# Reading an Acidic Surface: Worked Steps in Nanobody Design

A tryptophan flanked by two glycines lies in a strand at the heart of this site, a broad aromatic face amid a crowd of acidic side chains. How should a binder treat such a mixture of ring and charge? The target is Regulator of ribonuclease activity B, a bacterial protein that restrains an RNA-cutting enzyme; the chain shown may be only one of its domains.

Target sequence: MKDQIRLAQQDTSTIIEELLEDGSDPHALYIIEHHISSQHFDKLEKVAVEAYKLGYEATDPDEDIDDAGNVIIAFDIVTESLLNAELINAQIAEIIALTTQFGVTYDGWGTYFEDGNDNDFDEAELMETLH

The tryptophan is Trp109. Around it lie Glu18, Glu21 and Asp22 on a helix, Glu33, Asp62, Asp64 and Asp76 on strands, and a loop carrying Tyr112 and Phe113. The binder is a nanobody, numbered sequentially along its chain, which meets the target mainly through three loops, CDR1, CDR2 and CDR3.

Starting nanobody: QVQLVETGGGLVQAGGSLRLSCAASGSTYKLRAMGWFRQAPGKEREFVATIRLRGGITYYADSVKGRFTISRDNGKNMVYLQMHSLKPEDTAIYYCAATKGGIGPRESFYDYWGQGTQVTVSS

Here is the predicted structure of the unmutated complex.
Amino acid sequence: MKDQIRLAQQDTSTIIEELLEDGSDPHALYIIEHHISSQHFDKLEKVAVEAYKLGYEATDPDEDIDDAGNVIIAFDIVTESLLNAELINAQIAEIIALTTQFGVTYDGWGTYFEDGNDNDFDEAELMETLH
Amino acid sequence: QVQLVETGGGLVQAGGSLRLSCAASGSTYKLRAMGWFRQAPGKEREFVATIRLRGGITYYADSVKGRFTISRDNGKNMVYLQMHSLKPEDTAIYYCAATKGGIGPRESFYDYWGQGTQVTVSS
């Protein structure tokens, strides 16, 4: 678990720096999405329930095919956060603790660029897709 | 491992329209966004458009806003670039790209790349 957390946190500062260099607003709140997956939906639900108690939300699940051809289920555990490495790395550690506890895969995290001049990213619309 | 294949490139007269397609296959469940970059002869590759696969949120380079539309199919494995009002300066190799991480205009955000499709706009 410690090695998994360290590996998952290693790129956070670089991703944030690149978003800020591209013009992302350093004072805005961003939707941070932690992607999880499993062949077993019941295990994913247990993670979502515990994450909800910690203040997160979950997106609707998707079904897809993994590299081996098996059906896999995935969704995001989401929160609003400043674009800050300490905060995002704390979220990573917290979510990996849950995914490890229930035996699901942590696939990584992402967010999206936001500048003050563009309506192409609609945070209100994105929040409406969360459950 | 994800594979991206572009189709729909070709020759078109200025003012014309063209639609590019990108098909994703493999472990696509990890993808957050797909987008398009282009590279004209003698120039660096530049961002064109990106779409977030969940929710369909889009972002465009200023040079193509109002002329190009990025969209996806319901299966999240196909992305389109509809190009209208094409200009000779739109001539380039167009690359499909996909990311598991950050969503934005920076080339380094994109983990997977197609081979490219040529678009040539004649005057």

Structures and outcomes here are both computed; nobody has measured them. Each step tests one or more mutations on the running best, and a set is carried forward only if it is predicted to improve on it.

## R32Y + P105R + F109H

What happens when three contact residues change at once? In the starting nanobody, Arg32 in CDR1 forms salt bridges with the target's Glu33 and Asp76 and packs on Trp109. In CDR3, Pro105 packs on Asp22 and Phe113, and Phe109 on Glu18 and Leu19.

The predicted effect is neutral, so the starting design remains the running best. Tyr32 now packs on Glu33, His35, Gly110 and Thr111, Arg105 keeps only Phe113, and His109 hydrogen-bonds to Glu18. The new polar contacts may offset the lost salt bridges, but the set cannot show which mutation helps or hurts.

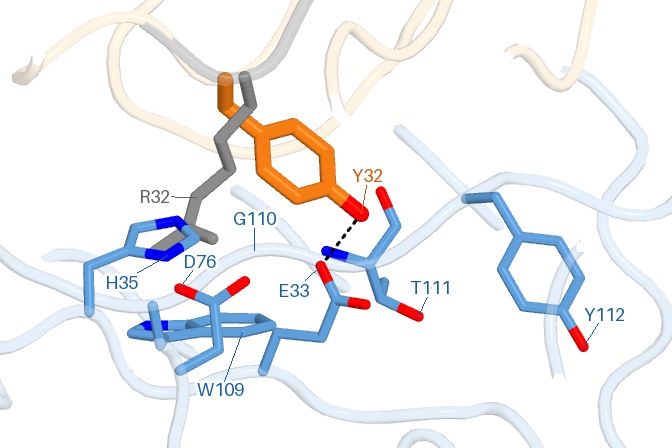
R32Y in close-up, with the old side chain gray, the new one orange and the target's Glu33, His35, Asp76, Trp109, Gly110, Thr111 and Tyr112 blue. Here and below, any dashes link polar atoms that lie close in one sampled model; the text follows the consensus of the predictions, so the two can differ.

## S27D

Can a small polar residue be exchanged for an acidic one? Ser27 in CDR1 hydrogen-bonds to the target's Asp67 through both its backbone and its side chain.

The mutation underperforms in silico, and Ser27 stays. The model cannot place Asp27 with confidence. A likely reason is charge: aspartate brings a negative group towards a stretch of target that already holds Asp64, Asp66 and Asp67.

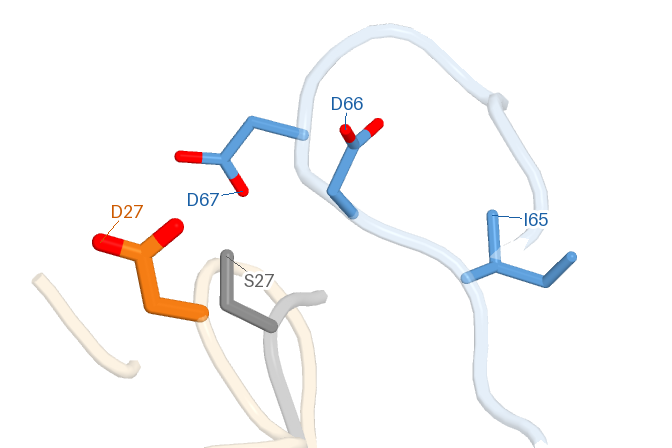
S27D in close-up, with the target's Ile65, Asp66 and Asp67.

## Y59R + R106Y

Does it matter where the binder keeps its ring and where its charge? Tyr59 in CDR2 packs on the target's Phe113 and Phe121. Arg106 in CDR3 packs on Glu18 and Asp22 and forms salt bridges with Glu21 and Asp22. This step replaces the tyrosine with arginine and the arginine with tyrosine.

The modelled interaction gets weaker, and neither mutation is kept. Neither new side chain has a dependable position. Tyrosine at 106 cannot supply the positive charge that faced the acidic helix, which probably contributes, although the pair does not separate the two effects.

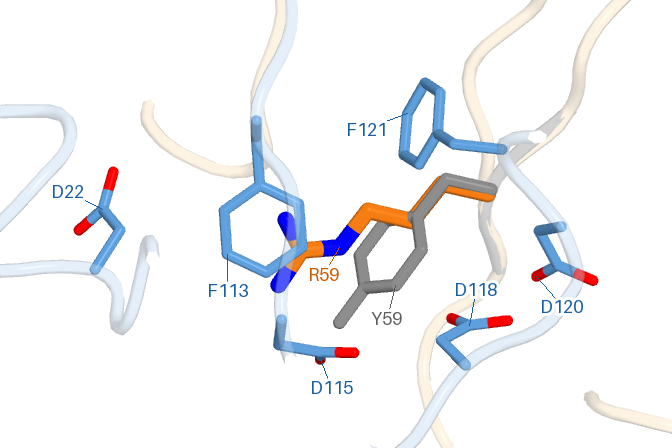
Y59R laid onto the earlier design's pose, with the target's Asp22, Phe113, Asp115, Asp118, Asp120 and Phe121.

## I103F

What does an aromatic ring do in the middle of CDR3? Ile103 packs on the target's Thr111 and Tyr112, while its backbone pairs with the backbones of Thr111 and Phe113.

The predicted effect is positive, and I103F enters the running best. Phe103 packs on Tyr112, although the model no longer shows the backbone pairing, and Pro105 loses Asp22. An aromatic side chain suits a tyrosine neighbour, which may outweigh those losses. This mutation was tested alone, so the predicted gain belongs to it.

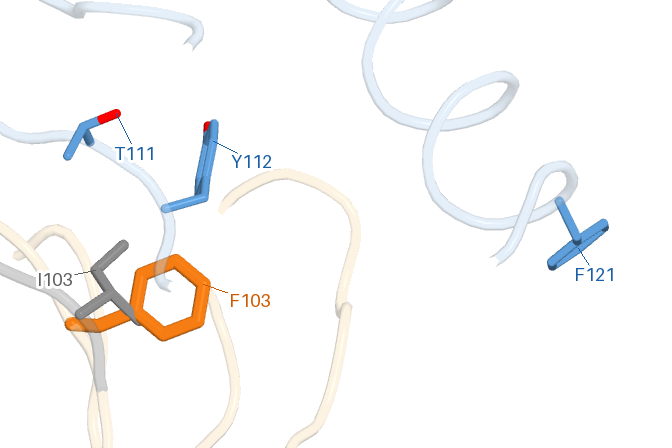
I103F in close-up, with the target's Thr111, Tyr112 and Phe121.

## I57A + G102L

How much side chain do these two positions want? In the running best, Ile57 in CDR2 packs on the target's Asp122, and Gly102 in CDR3 only grazes Thr111. One mutation trims a side chain; the other adds one.

The pair underperforms in silico by a large margin, and both original residues stay. Neither Ala57 nor Leu102 is confidently placed. Alanine offers much less surface for packing than isoleucine, a plausible part of the loss, but the share due to Leu102 is unknown.

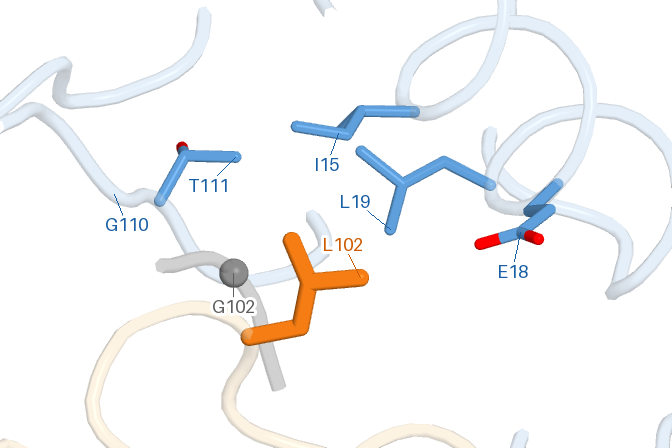
G102L in close-up, with the target's Ile15, Glu18, Leu19, Gly110 and Thr111.

## P105R

With acidic residues so close, would a positive charge serve better than proline? Pro105 packs on the target's Phe113, and Asp22 is nearby.

The predicted effect is strongly negative, and Pro105 stays. Arg105 has no reliable position, so the nearby acid does not secure it. The likely cost is replacing a compact, nonpolar residue beside Phe113 with a long, charged one. Here the mutation stands alone, so the predicted loss is its own.

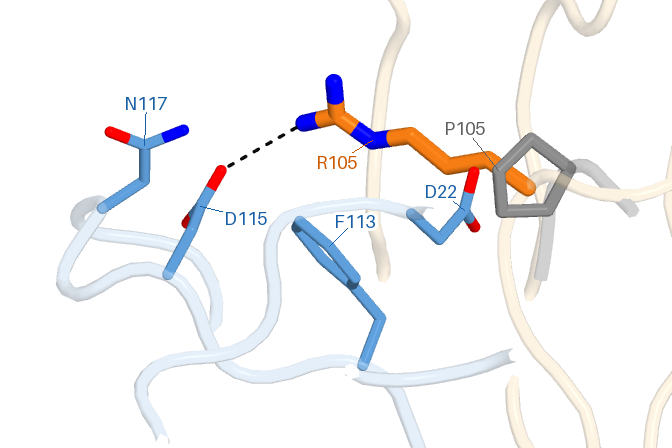
P105R in close-up, with the target's Asp22, Phe113, Asp115 and Asn117.

## G102A + G104D

Can the glycines of CDR3 carry small additions? Gly102 touches the target's Thr111 lightly, and Gly104 does the same to Phe113.

The modelled interaction gets weaker, and both glycines remain. Ala102 makes only slight contact with Ile15, Trp109, Gly110 and Thr111. Asp104 packs on Leu19 but sits close to Asp22, and Ile57 loses its packing on Asp122. Repulsion between the two aspartates is a reasonable suspect, though the mutations were not tested apart.

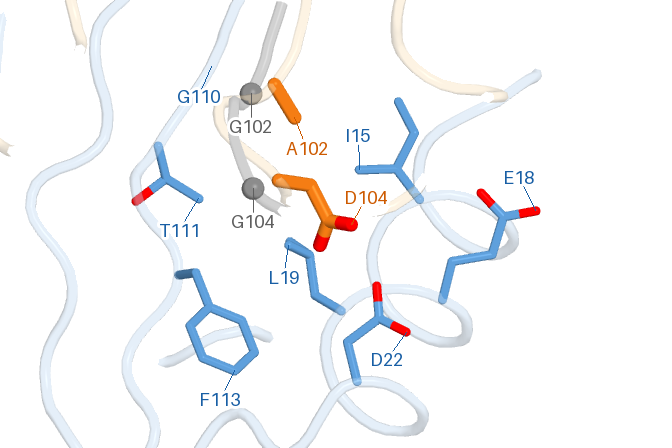
G104D and G102A in close-up, with the target's Ile15, Glu18, Leu19, Asp22, Gly110, Thr111 and Phe113.

## Y29L + G102H

What if CDR1 gives up a ring while CDR3 gains one? Tyr29 packs on the target's Ser37, Asp64, Asp66 and Ile72, with backbone hydrogen bonds to His35 and Asp64. Gly102 still barely reaches Thr111.

The pair outperforms the running best in silico, and both mutations are carried forward. Leu29 packs on Asp62, Asp64, Ile72 and Ala74. His102 packs on Ile15, Trp109 and Gly110, and its side chain hydrogen-bonds to the backbone of Thr111. Lys30 gains a salt bridge with Asp107, while Ser27 and Thr28 lose hydrogen bonds. Histidine's aromatic ring is well suited to Trp109, but credit for the gain cannot be divided between the two.

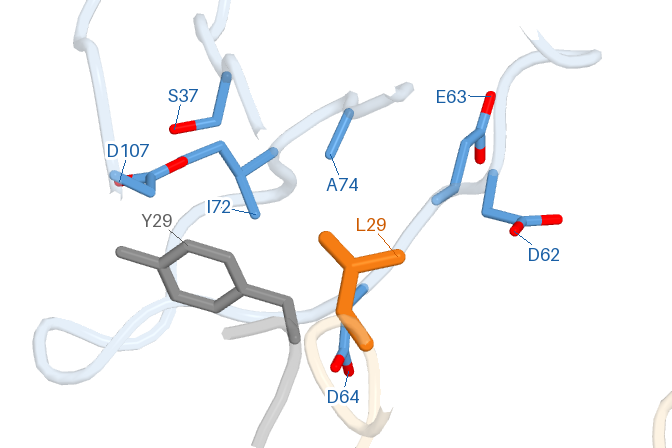
Y29L in close-up, with the target's Ser37, Asp62, Glu63, Asp64, Ile72, Ala74 and Asp107.

## R52N

Is polarity enough at position 52, or is more needed? Arg52 in CDR2 packs on the target's Ile31 and forms a salt bridge with Glu33.

The predicted effect is negative, and Arg52 stays. Asn52 hardly meets Glu33, even though Arg54 gains packing on Asp76. Asparagine is shorter and uncharged, so it probably fails to replace the lost salt bridge.

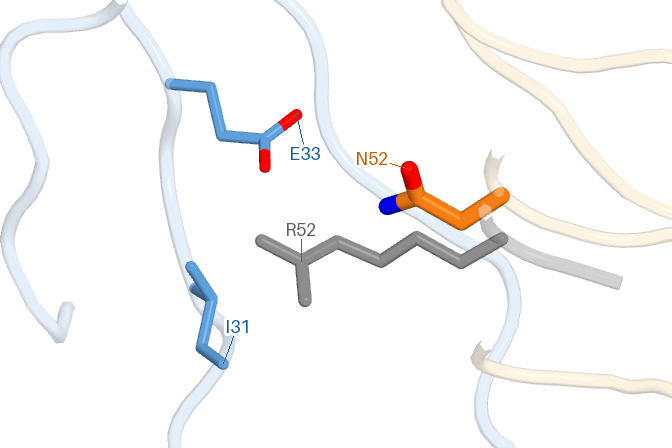
R52N in close-up, with the target's Ile31 and Glu33.

## G55A + P105R + F109H

Does arginine at 105 fare differently in new company? Gly55 in CDR2 has no lasting contact with the target. Pro105 packs on Phe113, and Phe109 packs on Glu18 and Leu19.

The set underperforms in silico by a wide margin, and none of it is kept. Ala55 also lacks a stable contact. Arg105 does pack on Phe113 this time, and His109 hydrogen-bonds to Glu18 but loses its packing. P105R was strongly unfavorable alone, so it may well drive this loss too, though the set does not prove it.

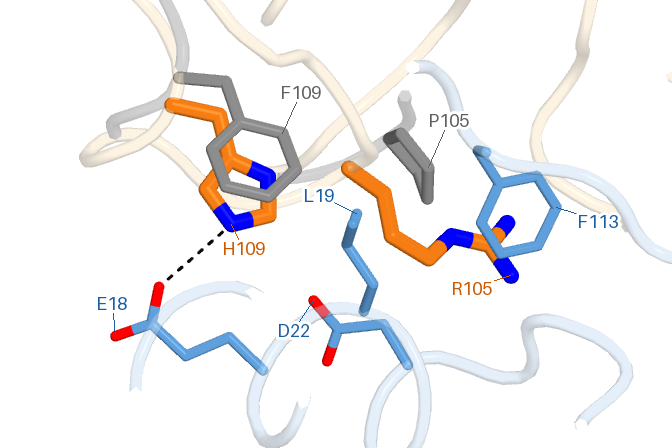
F109H and P105R in close-up, with the target's Glu18, Leu19, Asp22 and Phe113.

## L31I + R52H + F109H

Can histidine take over from both an arginine and a phenylalanine? Arg52 packs on Ile31 and holds Glu33 by a salt bridge; Phe109 packs on Glu18 and Leu19. Leu31 in CDR1 makes no steady contact with the target.

The predicted effect is positive, and all three mutations join the running best. His52 hydrogen-bonds to Glu33. His109 keeps the packing on Glu18 and Leu19 and adds a hydrogen bond to Glu18. Ile31 remains without a steady contact, and Pro105 regains Asp22. Histidine is both aromatic and polar, which may suit an acid beside a leucine, but no single mutation can claim the gain.

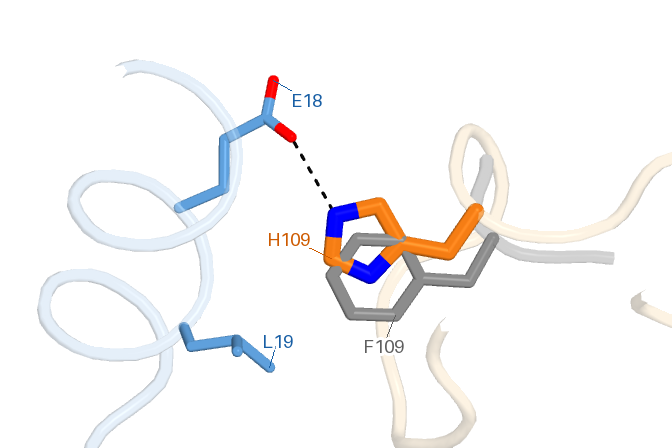
F109H in close-up, with the target's Glu18 and Leu19.

## P105R + S108R

Would two arginines in CDR3 exploit the acidic helix? Pro105 packs on the target's Asp22 and Phe113, and Ser108 makes slight contact with Glu18.

The modelled interaction gets much weaker, and both original residues stay. Arg108 does form a salt bridge with Glu18, and Arg105 packs on Asp22 but loses Phe113. The whole binder also shifts: His52 loses its hydrogen bond to Glu33, and His109 its packing on Leu19. The new salt bridge apparently does not repay what is lost elsewhere.

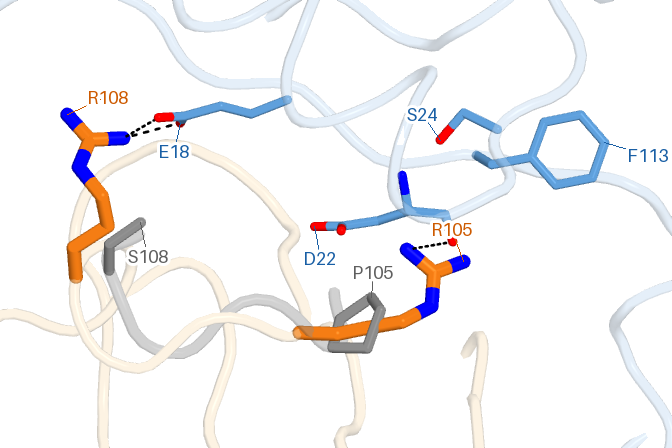
P105R and S108R in close-up, with the target's Glu18, Asp22, Ser24 and Phe113.

## H102G + F103I

What do the two CDR3 rings contribute at this stage? His102 packs on Ile15, Trp109 and Gly110 and hydrogen-bonds to the backbone of Thr111. Phe103 packs on Thr111 and Tyr112, and its backbone pairs with those of Thr111 and Phe113. This step restores the starting residues at both positions.

The predicted effect is strongly negative, and both rings stay. Gly102 and Ile103 each touch only Thr111, and only lightly. Losing two aromatic side chains beside Trp109 and Tyr112 is the likely cause, although the step does not weigh one against the other.

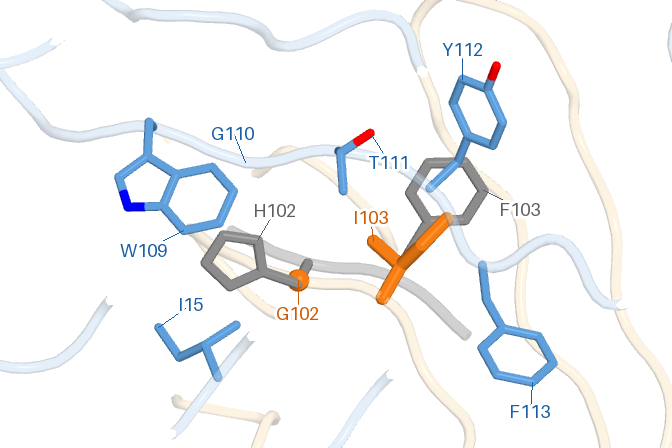
F103I and H102G in close-up, with the target's Ile15, Trp109, Gly110, Thr111, Tyr112 and Phe113.

## E107L + S108R

Does arginine at 108 do better when an acidic neighbour is removed? Glu107 has no steady contact with the target, and Ser108 just brushes Glu18.

The pair underperforms in silico, and neither mutation is kept. Arg108 again packs on Glu18 and forms a salt bridge with it, and Tyr59 gains a hydrogen bond to Asp115. Leu107 finds no steady contact. These contacts look favorable, so they do not explain the weaker prediction.

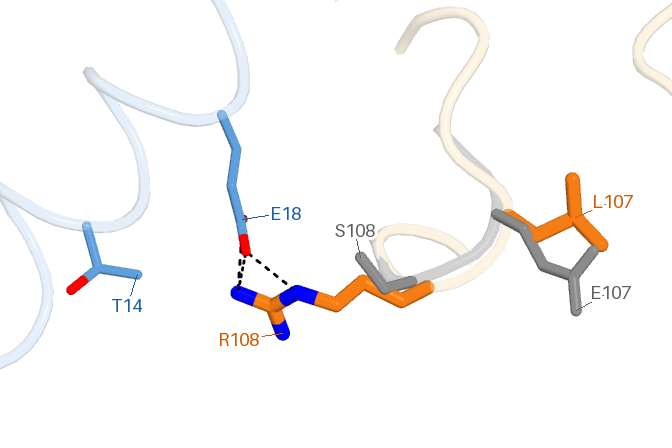
S108R and E107L in close-up, with the target's Thr14 and Glu18.

## H52L + R54Y

Can CDR2 do without its polar and charged grip? His52 hydrogen-bonds to Glu33. Arg54 packs on Thr59, hydrogen-bonds to the backbone of Asp60 and forms a salt bridge with Asp62.

The modelled interaction gets much weaker, and both residues stay. Neither Leu52 nor Tyr54 settles into a confident position. Leucine cannot hydrogen-bond through its side chain and tyrosine lacks arginine's positive charge, so poorer pairing with the target's acids is a likely reason.

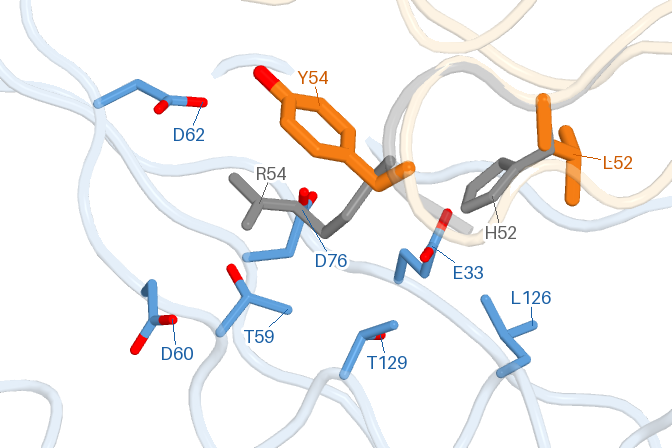
R54Y and H52L laid onto the earlier design's pose, with the target's Glu33, Thr59, Asp60, Asp62, Asp76, Leu126 and Thr129.

## K30Q + H52F

Is reach enough at 30, and a ring enough at 52? Lys30 packs on the target's His35 and Asp107 and forms a salt bridge with Asp107. His52 hydrogen-bonds to Glu33.

The predicted effect is negative, and neither mutation is adopted. Gln30 still packs on His35 and Asp107, but without the salt bridge, and Phe52 makes no steady contact. Both mutations remove a polar or charged link to an acid, which probably matters, though their shares are unknown.

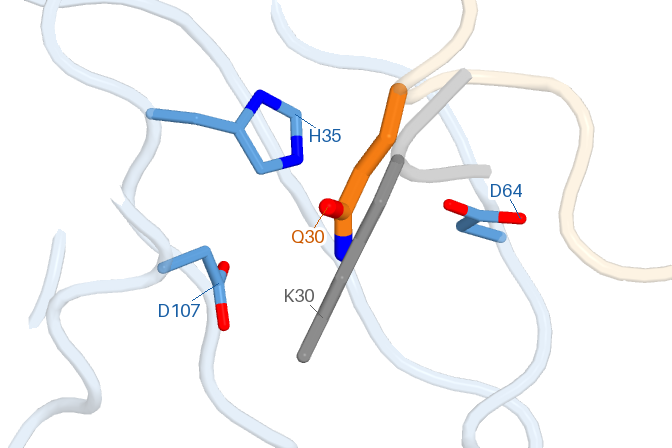
K30Q in close-up, with the target's His35, Asp64 and Asp107.

## G26K + T58H

What can larger side chains add at the edges of the interface? Gly26 in CDR1 grazes the target's Asp64, and Thr58 in CDR2 barely meets Asp120 and Phe121.

The pair strongly outperforms the running best in silico, and both mutations are carried forward. His58 packs on Asp120, while Lys26 only brushes Asp67. Ser27 gains packing and a hydrogen bond with Asp64; Arg54 loses Thr59. A positive lysine near the target's aspartates is plausibly favorable, but the pair leaves the credit shared.

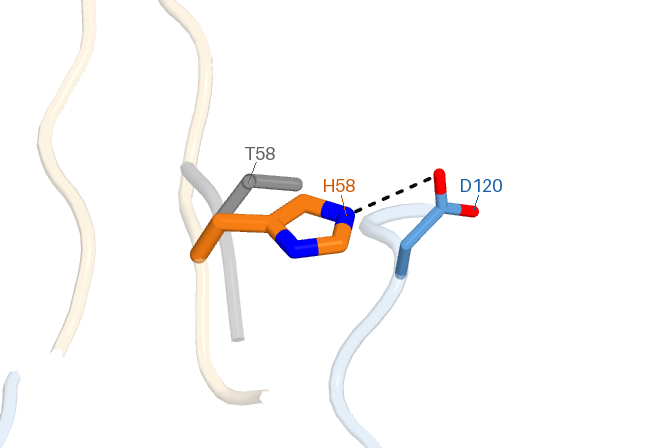
T58H in close-up, with the target's Asp120.

## The Overall Best Design

The design reached here is the overall best, predicted to be far better than the start. It combines G26K, Y29L, L31I, R52H, T58H, G102H, I103F and F109H.

Final nanobody: QVQLVETGGGLVQAGGSLRLSCAASKSTLKIRAMGWFRQAPGKEREFVATIHLRGGIHYYADSVKGRFTISRDNGKNMVYLQMHSLKPEDTAIYYCAATKGHFGPRESHYDYWGQGTQVTVSS

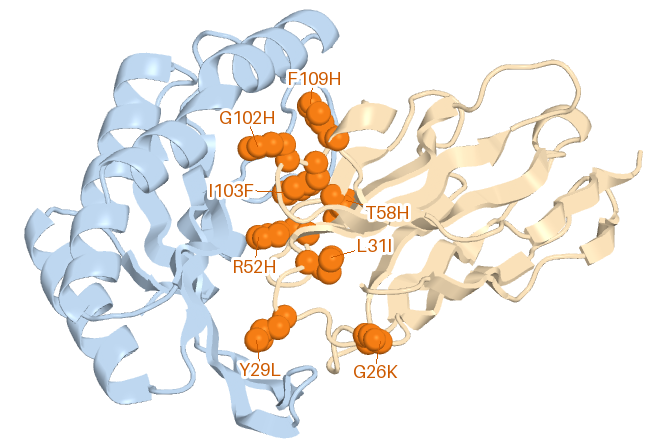
The whole final complex, with the target pale blue, the binder pale orange and the side chains that differ from the start shown as orange spheres.

## What This Target Wants from a Binder

The predictions favor aromatic side chains at the centre of CDR3. Phenylalanine at 103, beside the target's Tyr112, has the clearest support, because it improved the prediction alone. Histidine at 102, against Trp109, is supported only through paired mutations. Position 105 favors compact, nonpolar proline: arginine was strongly unfavorable alone and in two later sets, though one early set containing it broke even.

Around that centre, the predictions favor side chains that answer the target's acids. Position 52 needs one that reaches Glu33; arginine and histidine both do so, while asparagine alone weakened the prediction. Lys30 with Asp107, Arg54 with Asp62, and Arg106 with the acidic helix look worth keeping, though each was replaced only alongside another residue. Histidine at 109 can both pack and hydrogen-bond, but its sets had mixed outcomes. Lysine at 26 and histidine at 58 are favored as a pair.

What should be avoided? Added negative charge is the plainest risk: aspartate at 27 did poorly alone, and aspartate at 104 did poorly in a pair. Nor is positive charge welcome everywhere. Arginine at 108 reached Glu18 in both of its sets, yet both were predicted to be weaker. On this surface, the predictions favor charge placed around a well-packed aromatic centre, not in place of it.